# Reading a nanobody interface around an acidic surface

## An exposed phenylalanine among acids

The most distinctive residue of this site is a phenylalanine on a strand of the target, set in a surface rich in aspartate and glutamate. The target is a DUF2185 domain-containing protein from Arundinibacter roseus, and the binder is a nanobody. Structures and outcomes alike are computed, not measured: each reported effect rests on the score a structure prediction model gives the interface.

Target sequence: MYVFTTRFVIENKSEVTFISHDEDGDWQFMSDDKSEEEDARIISLEEMIAHDSSILELADLPLGYQAERPDKFSKWTIFKSE

Starting nanobody: QVQLVESGGGLVQAGGSLRLSCAASGSITRVAAYGWYRQAPGKQRELVAAILGNGEPVYADSVKGRFTISRDNAKNTVYLQMNSLKPGDTAVYYCNLLTFAGRGFRRYWGQGTQVTVSS

Structure prediction before any mutation:
Amino acid sequence: MYVFTTRFVIENKSEVTFISHDEDGDWQFMSDDKSEEEDARIISLEEMIAHDSSILELADLPLGYQAERPDKFSKWTIFKSE
Amino acid sequence: QVQLVESGGGLVQAGGSLRLSCAASGSITRVAAYGWYRQAPGKQRELVAAILGNGEPVYADSVKGRFTISRDNAKNTVYLQMNSLKPGDTAVYYCNLLTFAGRGFRRYWGQGTQVTVSS
């Protein structure tokens, strides 16, 4: 299974502060960094968990829902995608 | 607004080849990934191949060495060369464009093109 993220998360170890479980079944894992076209990455879910195991906290996030937190020490706020 | 139009699908015998094309039109900015998904009956839609915004291709393990993705930036078109086709490659193939939007990505989908591989 492949997931979507950025170089900031997987190369620079920026914190994951936004997660989306899209209606089409894809997952996105994003930091607060501002992204440009060259920053997008596609990796396996297994590799993504190896980079940041805290994402397992959201394993049951339903389709069409998103989660965000200000930092790794904060609780996730869960909401439906607009 | 973005529209995606696939072409090149069809019926082919096992071991054969097909080349899919997808042309994108409209306001195309901040492309994160551009490529192909497929969905067989009773299965979930899966990534086949994509070209990232940095130009690097990504392939599903099941197609590595058999499929080649390429992009013509001047035409906003992505191609999927499918060689050594197997009956298990039978699916509807969907073009997919991913752009940065808000905190994450926005997706655009084509209508799909049927690929059928007979034995």

Numbering simply counts along each chain. The phenylalanine is the target's F4. In the starting model, the binder's L98, F105 and R107, all in CDR3, pack on it. R107 also forms salt bridges with the target's D22, D24 and D26, while R103 does so with D32 and E68. F100 covers the stretch from S35 to E37 and reaches A40. From CDR2, L52 packs on R41 and I42, and N54 on E38. A good binder must therefore satisfy both greasy and acidic neighbors.

## CDR2 along the A40 to I42 strand

The first mutant combines L52N in CDR2 with F105Y in CDR3. Together the mutations are predicted to be tolerated, with no real change, and the incumbent stays. L52 packs on the target's R41 and I42; N52 gives that up for a side-chain hydrogen bond to the backbone of A40. Y105 keeps the packing of F105 on F4, Q28, M30 and A40, and adds a hydrogen bond to the backbone of T5. The new polar contacts may offset the lost packing, though neither mutation is isolated.

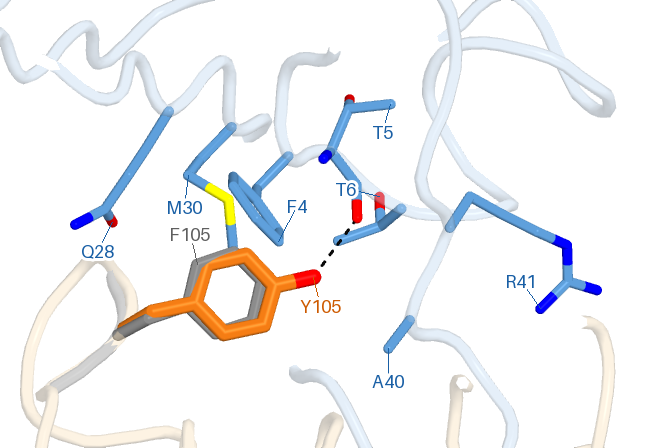
F105Y in the binder, with the old side chain in gray, the new one in orange and target residues including F4, Q28 and M30 in blue. Here and below, any dashes link polar atoms that lie close in one sampled model; the text counts only contacts that most of the models share.

The next mutant carries T29V in CDR1 with L52I and N54Q in CDR2. This set is predicted to be strongly damaging, so the incumbent remains. Yet the contacts hardly suffer. V29 loses only the light touch that T29 has on the target's E37, I52 still packs on R41 and I42 and adds A40, and Q54 stays against E38 as N54 does. Nothing here explains so large a drop, and no single mutation can be blamed.

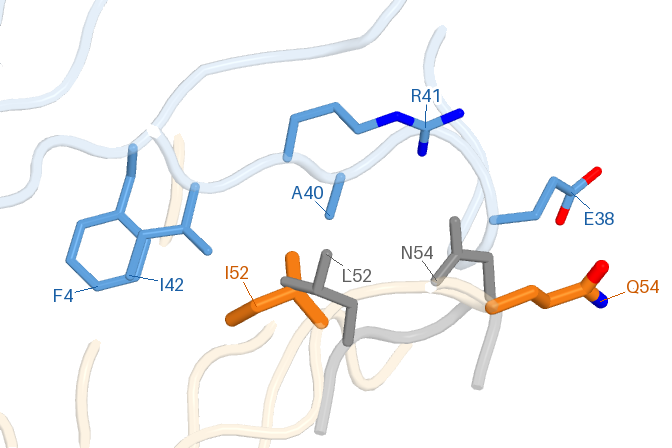
L52I and N54Q in the binder, near the target's E38, A40, R41 and I42.

Y59S, at the far end of CDR2, is tested alone. It is predicted to be tolerated, neither better nor worse, and is not carried forward. Y59 reaches the target's Y2 through a hydrogen bond from its own backbone; S59 merely grazes Y2. Because the recorded bond comes from the backbone, the tyrosine ring itself may contribute little.

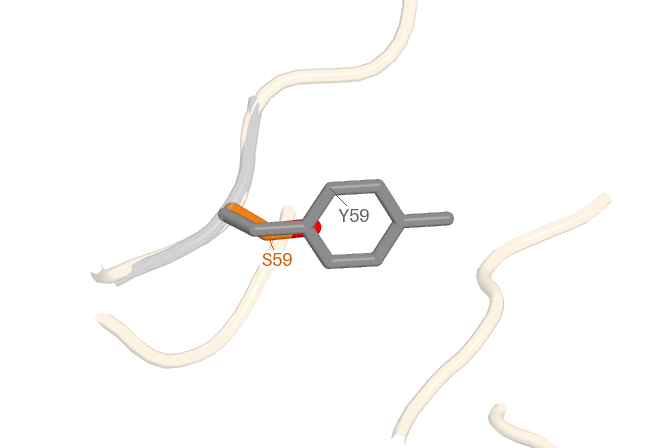
Y59S in the binder, with no target residue close enough to be drawn.

## CDR3 beside D22, D24 and D26

Another mutant pairs Y34M in CDR1 with L98R in CDR3. The pair is predicted to be advantageous, a plain gain, and becomes the incumbent. Neither Y34 nor M34 has a steady contact with the target. L98 packs on F4; R98 keeps that contact, packs on D26 as well, and forms salt bridges with D22 and D26. Nearby, R107 gives up F4 and D26 and settles against D22 and D24. A positive charge among these aspartates is a plausible source of the gain, but Y34M arrives with it and may share the credit.

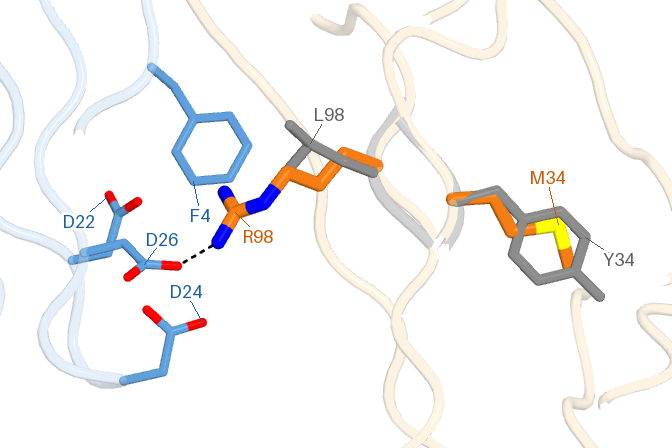
L98R and Y34M in the binder, with the target's F4, D22, D24 and D26.

## From the E36 to E38 stretch to the CDR3 tip

On this new background, A32T in CDR1, Y59M in CDR2 and G104R in CDR3 are combined. The set is expected to hurt badly, and the incumbent stands. T32 packs on the target's A40, which A32 only brushes, and M59 touches Y2 as lightly as Y59 does. G104 lies close to F18, Q28 and M30, whereas R104 finds no steady partner. Elsewhere, L52 and F100 both lose their packing on A40. A long charged side chain may suit the surroundings of F18 and M30 poorly, but the three mutations cannot be separated.

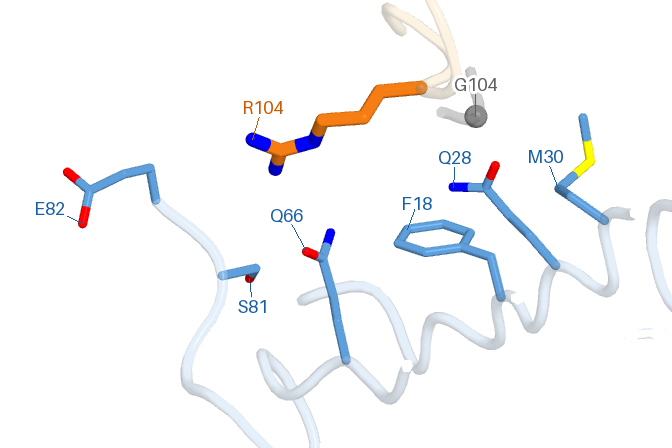
G104R in the binder, near target residues including F18, Q28 and M30.

The following mutant brings N54E in CDR2 together with F100I and R103S in CDR3. It is predicted to be damaging, a clear loss though not among the largest, and is dropped. N54 packs on the target's E38; E54 has no steady contact. I100 keeps S35, E36 and E37 but loses the M30 and A40 contacts of F100. R103 bonds to T17 and the backbone of S31, packs on F18 and forms salt bridges with D32 and E68; S103 retains only F18. Like charges may keep E54 away from E38, but how much each mutation costs is unknown.

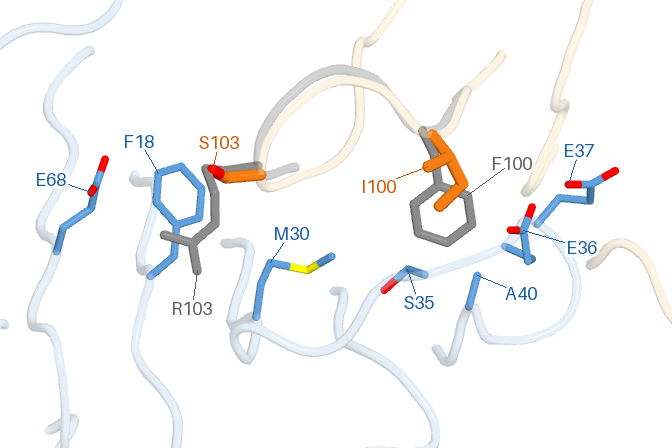
F100I and R103S in the binder, with target residues including F18, E36, E37 and E68.

V31N and A32M in CDR1 join N54Y in CDR2. The combination is predicted to be strongly damaging, and the incumbent is kept. V31 makes a backbone hydrogen bond to the target's E37; N31 packs on E37 instead. M32 gains packing on F4 and A40, while Y54 exchanges E38 for R41. Around them, R71 gains a salt bridge with E37, but F100 loses its packing there. With contacts both won and lost, the model does not show why the penalty is so large.

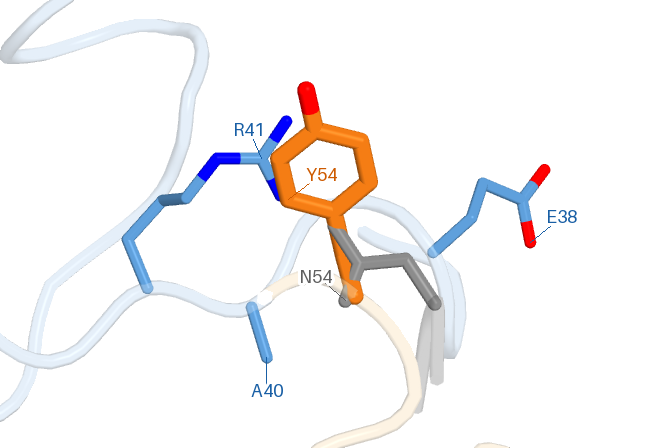
N54Y in the binder, with the target's E38, A40 and R41.

## T29 and L52 on their own

T29S in CDR1 is a single, conservative mutation. It is predicted to be tolerated, leaving the design essentially level, and the incumbent is unchanged. T29 and S29 both touch the target's E37 only lightly. Two small hydroxyl side chains at the margin of the interface would reasonably behave alike.

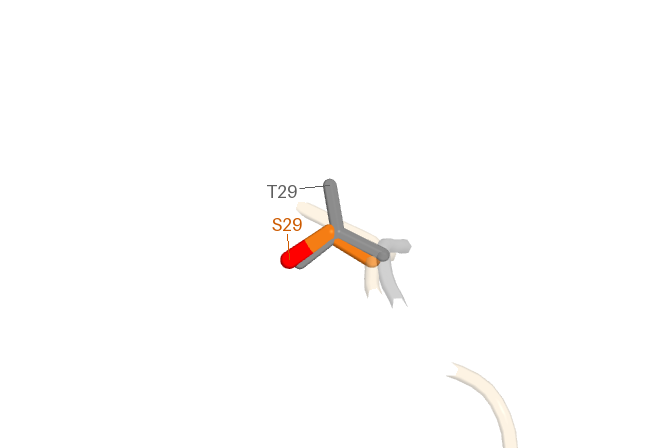
T29S in the binder, with no target residue close enough to be drawn.

L52F returns to the center of CDR2, this time alone. It is expected to hurt severely, and the incumbent survives. F52 still packs on the target's A40, R41 and I42, just as L52 does. The losses lie around it: Y37 and R98 no longer pack on D26, nor L47 on Y2. The bulkier ring may disturb its neighbors even while its own contacts look intact.

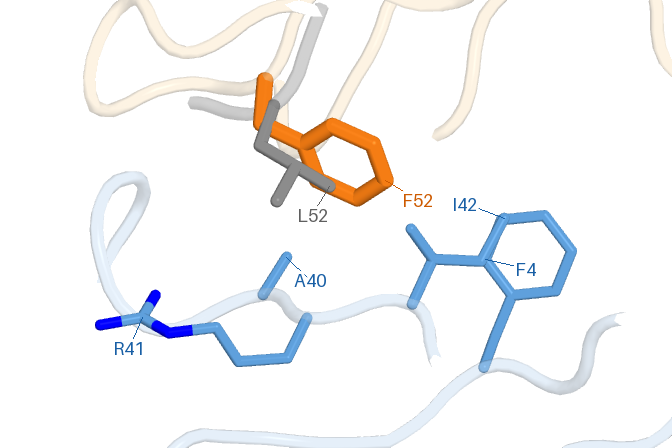
L52F in the binder, with the target's F4, A40, R41 and I42.

## CDR3 charges and the aspartates

R107S removes an arginine from the end of CDR3. On its own it is predicted to be advantageous, a plain gain, and S107 enters the incumbent. R107 packs on the target's D22 and D24 and forms salt bridges with both; S107 barely meets D24. R98 keeps its salt bridges with D22 and D26 but no longer packs on D26. The gain comes despite fewer contacts, and the contacts do not explain it.

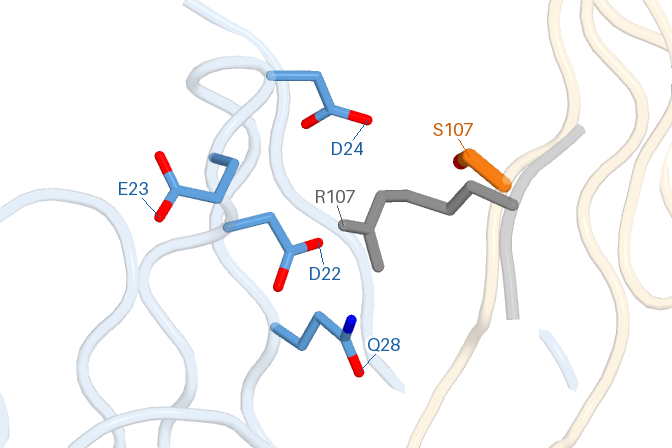
R107S in the binder, with the target's D22, E23, D24 and Q28.

Two other CDR3 arginines change next, through R98K and R103Y. The pair is predicted to be tolerated, with no meaningful shift, and is not carried forward. K98 keeps its packing on the target's F4 and its salt bridge with D26, but loses the one with D22. Y103 surrenders the hydrogen bond to T17 and the salt bridges with D32 and E68, yet still packs on F18. The retained charge at 98 and aromatic ring at 103 may soften these losses, though the pair leaves their shares unresolved.

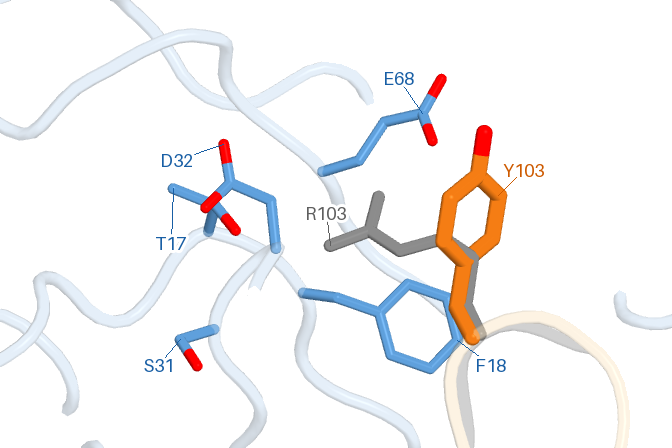
R103Y in the binder, with the target's T17, F18, S31, D32 and E68.

## F100, CDR2 and the glutamates

F100N tests the CDR3 phenylalanine alone. It is predicted to be tolerated, roughly matching the incumbent, which stays. F100 packs on the target's M30, S35, E36, E37 and A40. N100 packs only on E36, but its side chain hydrogen-bonds to S35 and to the backbones of S35 and E37. On so polar a stretch, hydrogen bonds may stand in for greasy packing.

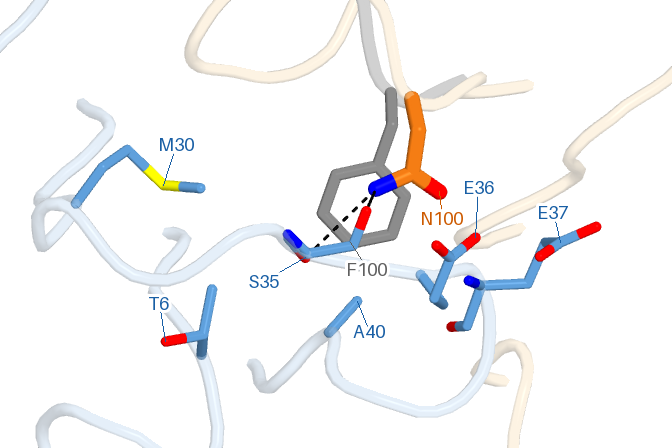
F100N in the binder, with target residues including M30, S35, E36 and E37.

G53Y in CDR2 now joins R98L and F105V in CDR3. The set is predicted to be advantageous, another plain gain, and becomes the incumbent. G53 only skims the target's E37 and E38; Y53 packs on both. L98, the residue found in the starting design, keeps F4 but forfeits the salt bridges with D22 and D26. V105 retains packing on F4 and Q28 and its backbone hydrogen bond to Q28, losing M30 and A40. The added surface of Y53 may outweigh these losses, but the gain belongs to the set.

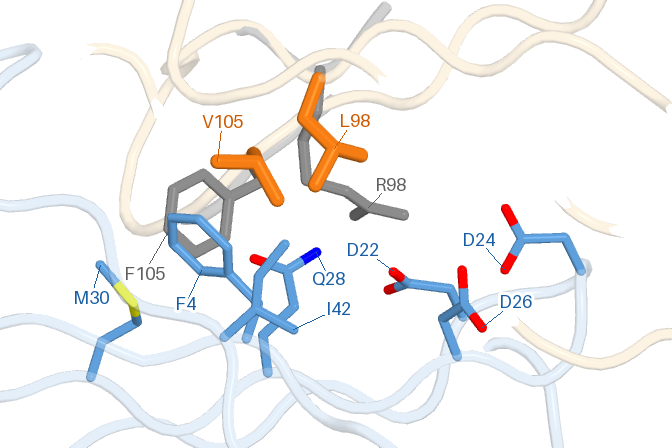
F105V and R98L in the binder, with target residues including F4, D22, D26 and Q28.

From here, Y53K in CDR2 is paired with F100Q in CDR3. The pair is predicted to be strongly damaging, and the incumbent holds. Y53 packs on the target's E37 and E38, and F100 on F4, S35, E36, E37 and A40. The model does not place K53 or Q100 reliably, so there are no new contacts to compare. A lysine facing glutamates looks sensible by charge, but the result gives that idea no support.

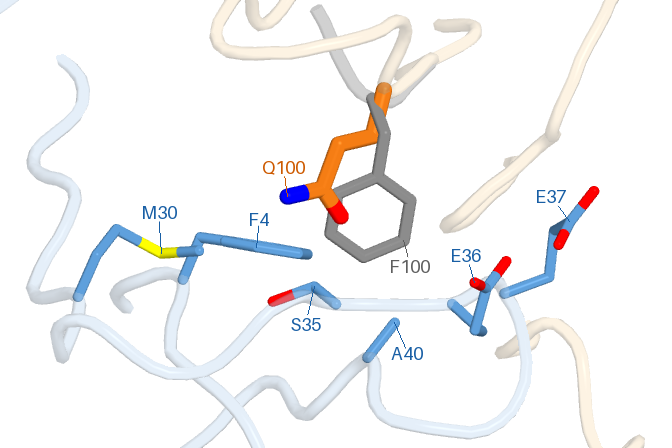
F100Q laid onto the pose of the earlier design, with target residues including F4, S35, E36 and E37.

## Y59, R103 and the far strand

Y59L in CDR2 is combined with R103V in CDR3. Together they are expected to hurt severely, so neither is kept. L59 grazes the target's Y2 without the backbone hydrogen bond of Y59. V103 still packs on F18 but loses R103's hydrogen bonds to T17 and the S31 backbone and its salt bridges with D32 and E68. Valine's lack of polar groups may matter here, although Y103, which also lost the salt bridges, was tolerated on an earlier background.

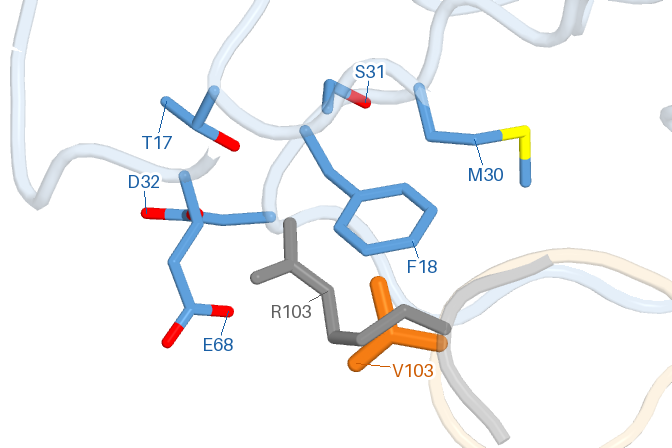
R103V in the binder, with target residues including T17, F18, D32 and E68.

N54F in CDR2 and V105E in CDR3 form another pair. It is predicted to be strongly damaging and leaves the incumbent in place. N54 lies lightly against the target's E38 and R41; F54 touches only E38. E105 keeps the backbone hydrogen bond to Q28 but trades packing on F4 for M30, and A32 and F100 lose F4 too. A charged side chain may be a poor partner for F4, though N54F could share the blame.

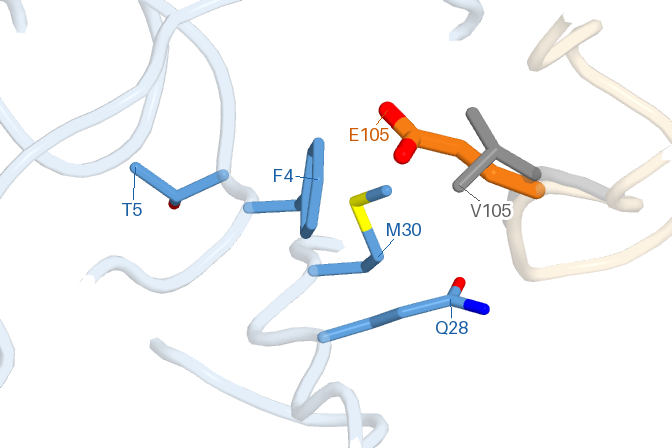
V105E in the binder, with the target's F4, T5, Q28 and M30.

## The assembled interface

The best design overall is the incumbent that gained G53Y, R98L and F105V. Relative to the start it carries Y34M, G53Y, F105V and R107S, with L98 restored, and it is predicted to be far better.

Final nanobody: QVQLVESGGGLVQAGGSLRLSCAASGSITRVAAMGWYRQAPGKQRELVAAILYNGEPVYADSVKGRFTISRDNAKNTVYLQMNSLKPGDTAVYYCNLLTFAGRGVRSYWGQGTQVTVSS

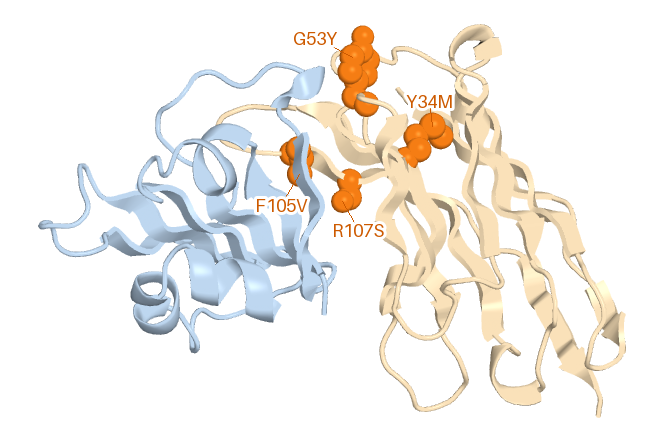
The whole final complex, with the target in pale blue, the binder in pale orange and the side chains that differ from the start as orange spheres.

## What this target wants from a binder

The predictions favor a greasy center facing F4. In the final model, L98, V105, F100 and A32 of the binder all pack there. Position 105 accepts phenylalanine, tyrosine or valine in tolerated or improved designs; glutamate appears only in a damaging pair.

At position 52, leucine is the safest choice. Phenylalanine alone is strongly damaging, so more bulk is best avoided; asparagine was tolerated alongside F105Y. Position 53 favors tyrosine against E37 and E38, although its gain came in a set. All four replacements at N54 occurred in damaging combinations, which argues for caution rather than proof.

Acidic surroundings do not make every arginine useful. Losing R107 is expected to help, and position 98 appears in improved designs as either arginine or leucine. R103 has the richest polar contacts, and keeping it is prudent: serine and valine there came with losses, but tyrosine was tolerated.

Position 100 can pack as phenylalanine or hydrogen-bond as asparagine, while Y59S and T29S are tolerated alone. The broader lesson is to match side chains to their surroundings, then test them singly: similar contacts can hide a large predicted loss, and fewer contacts can accompany a gain.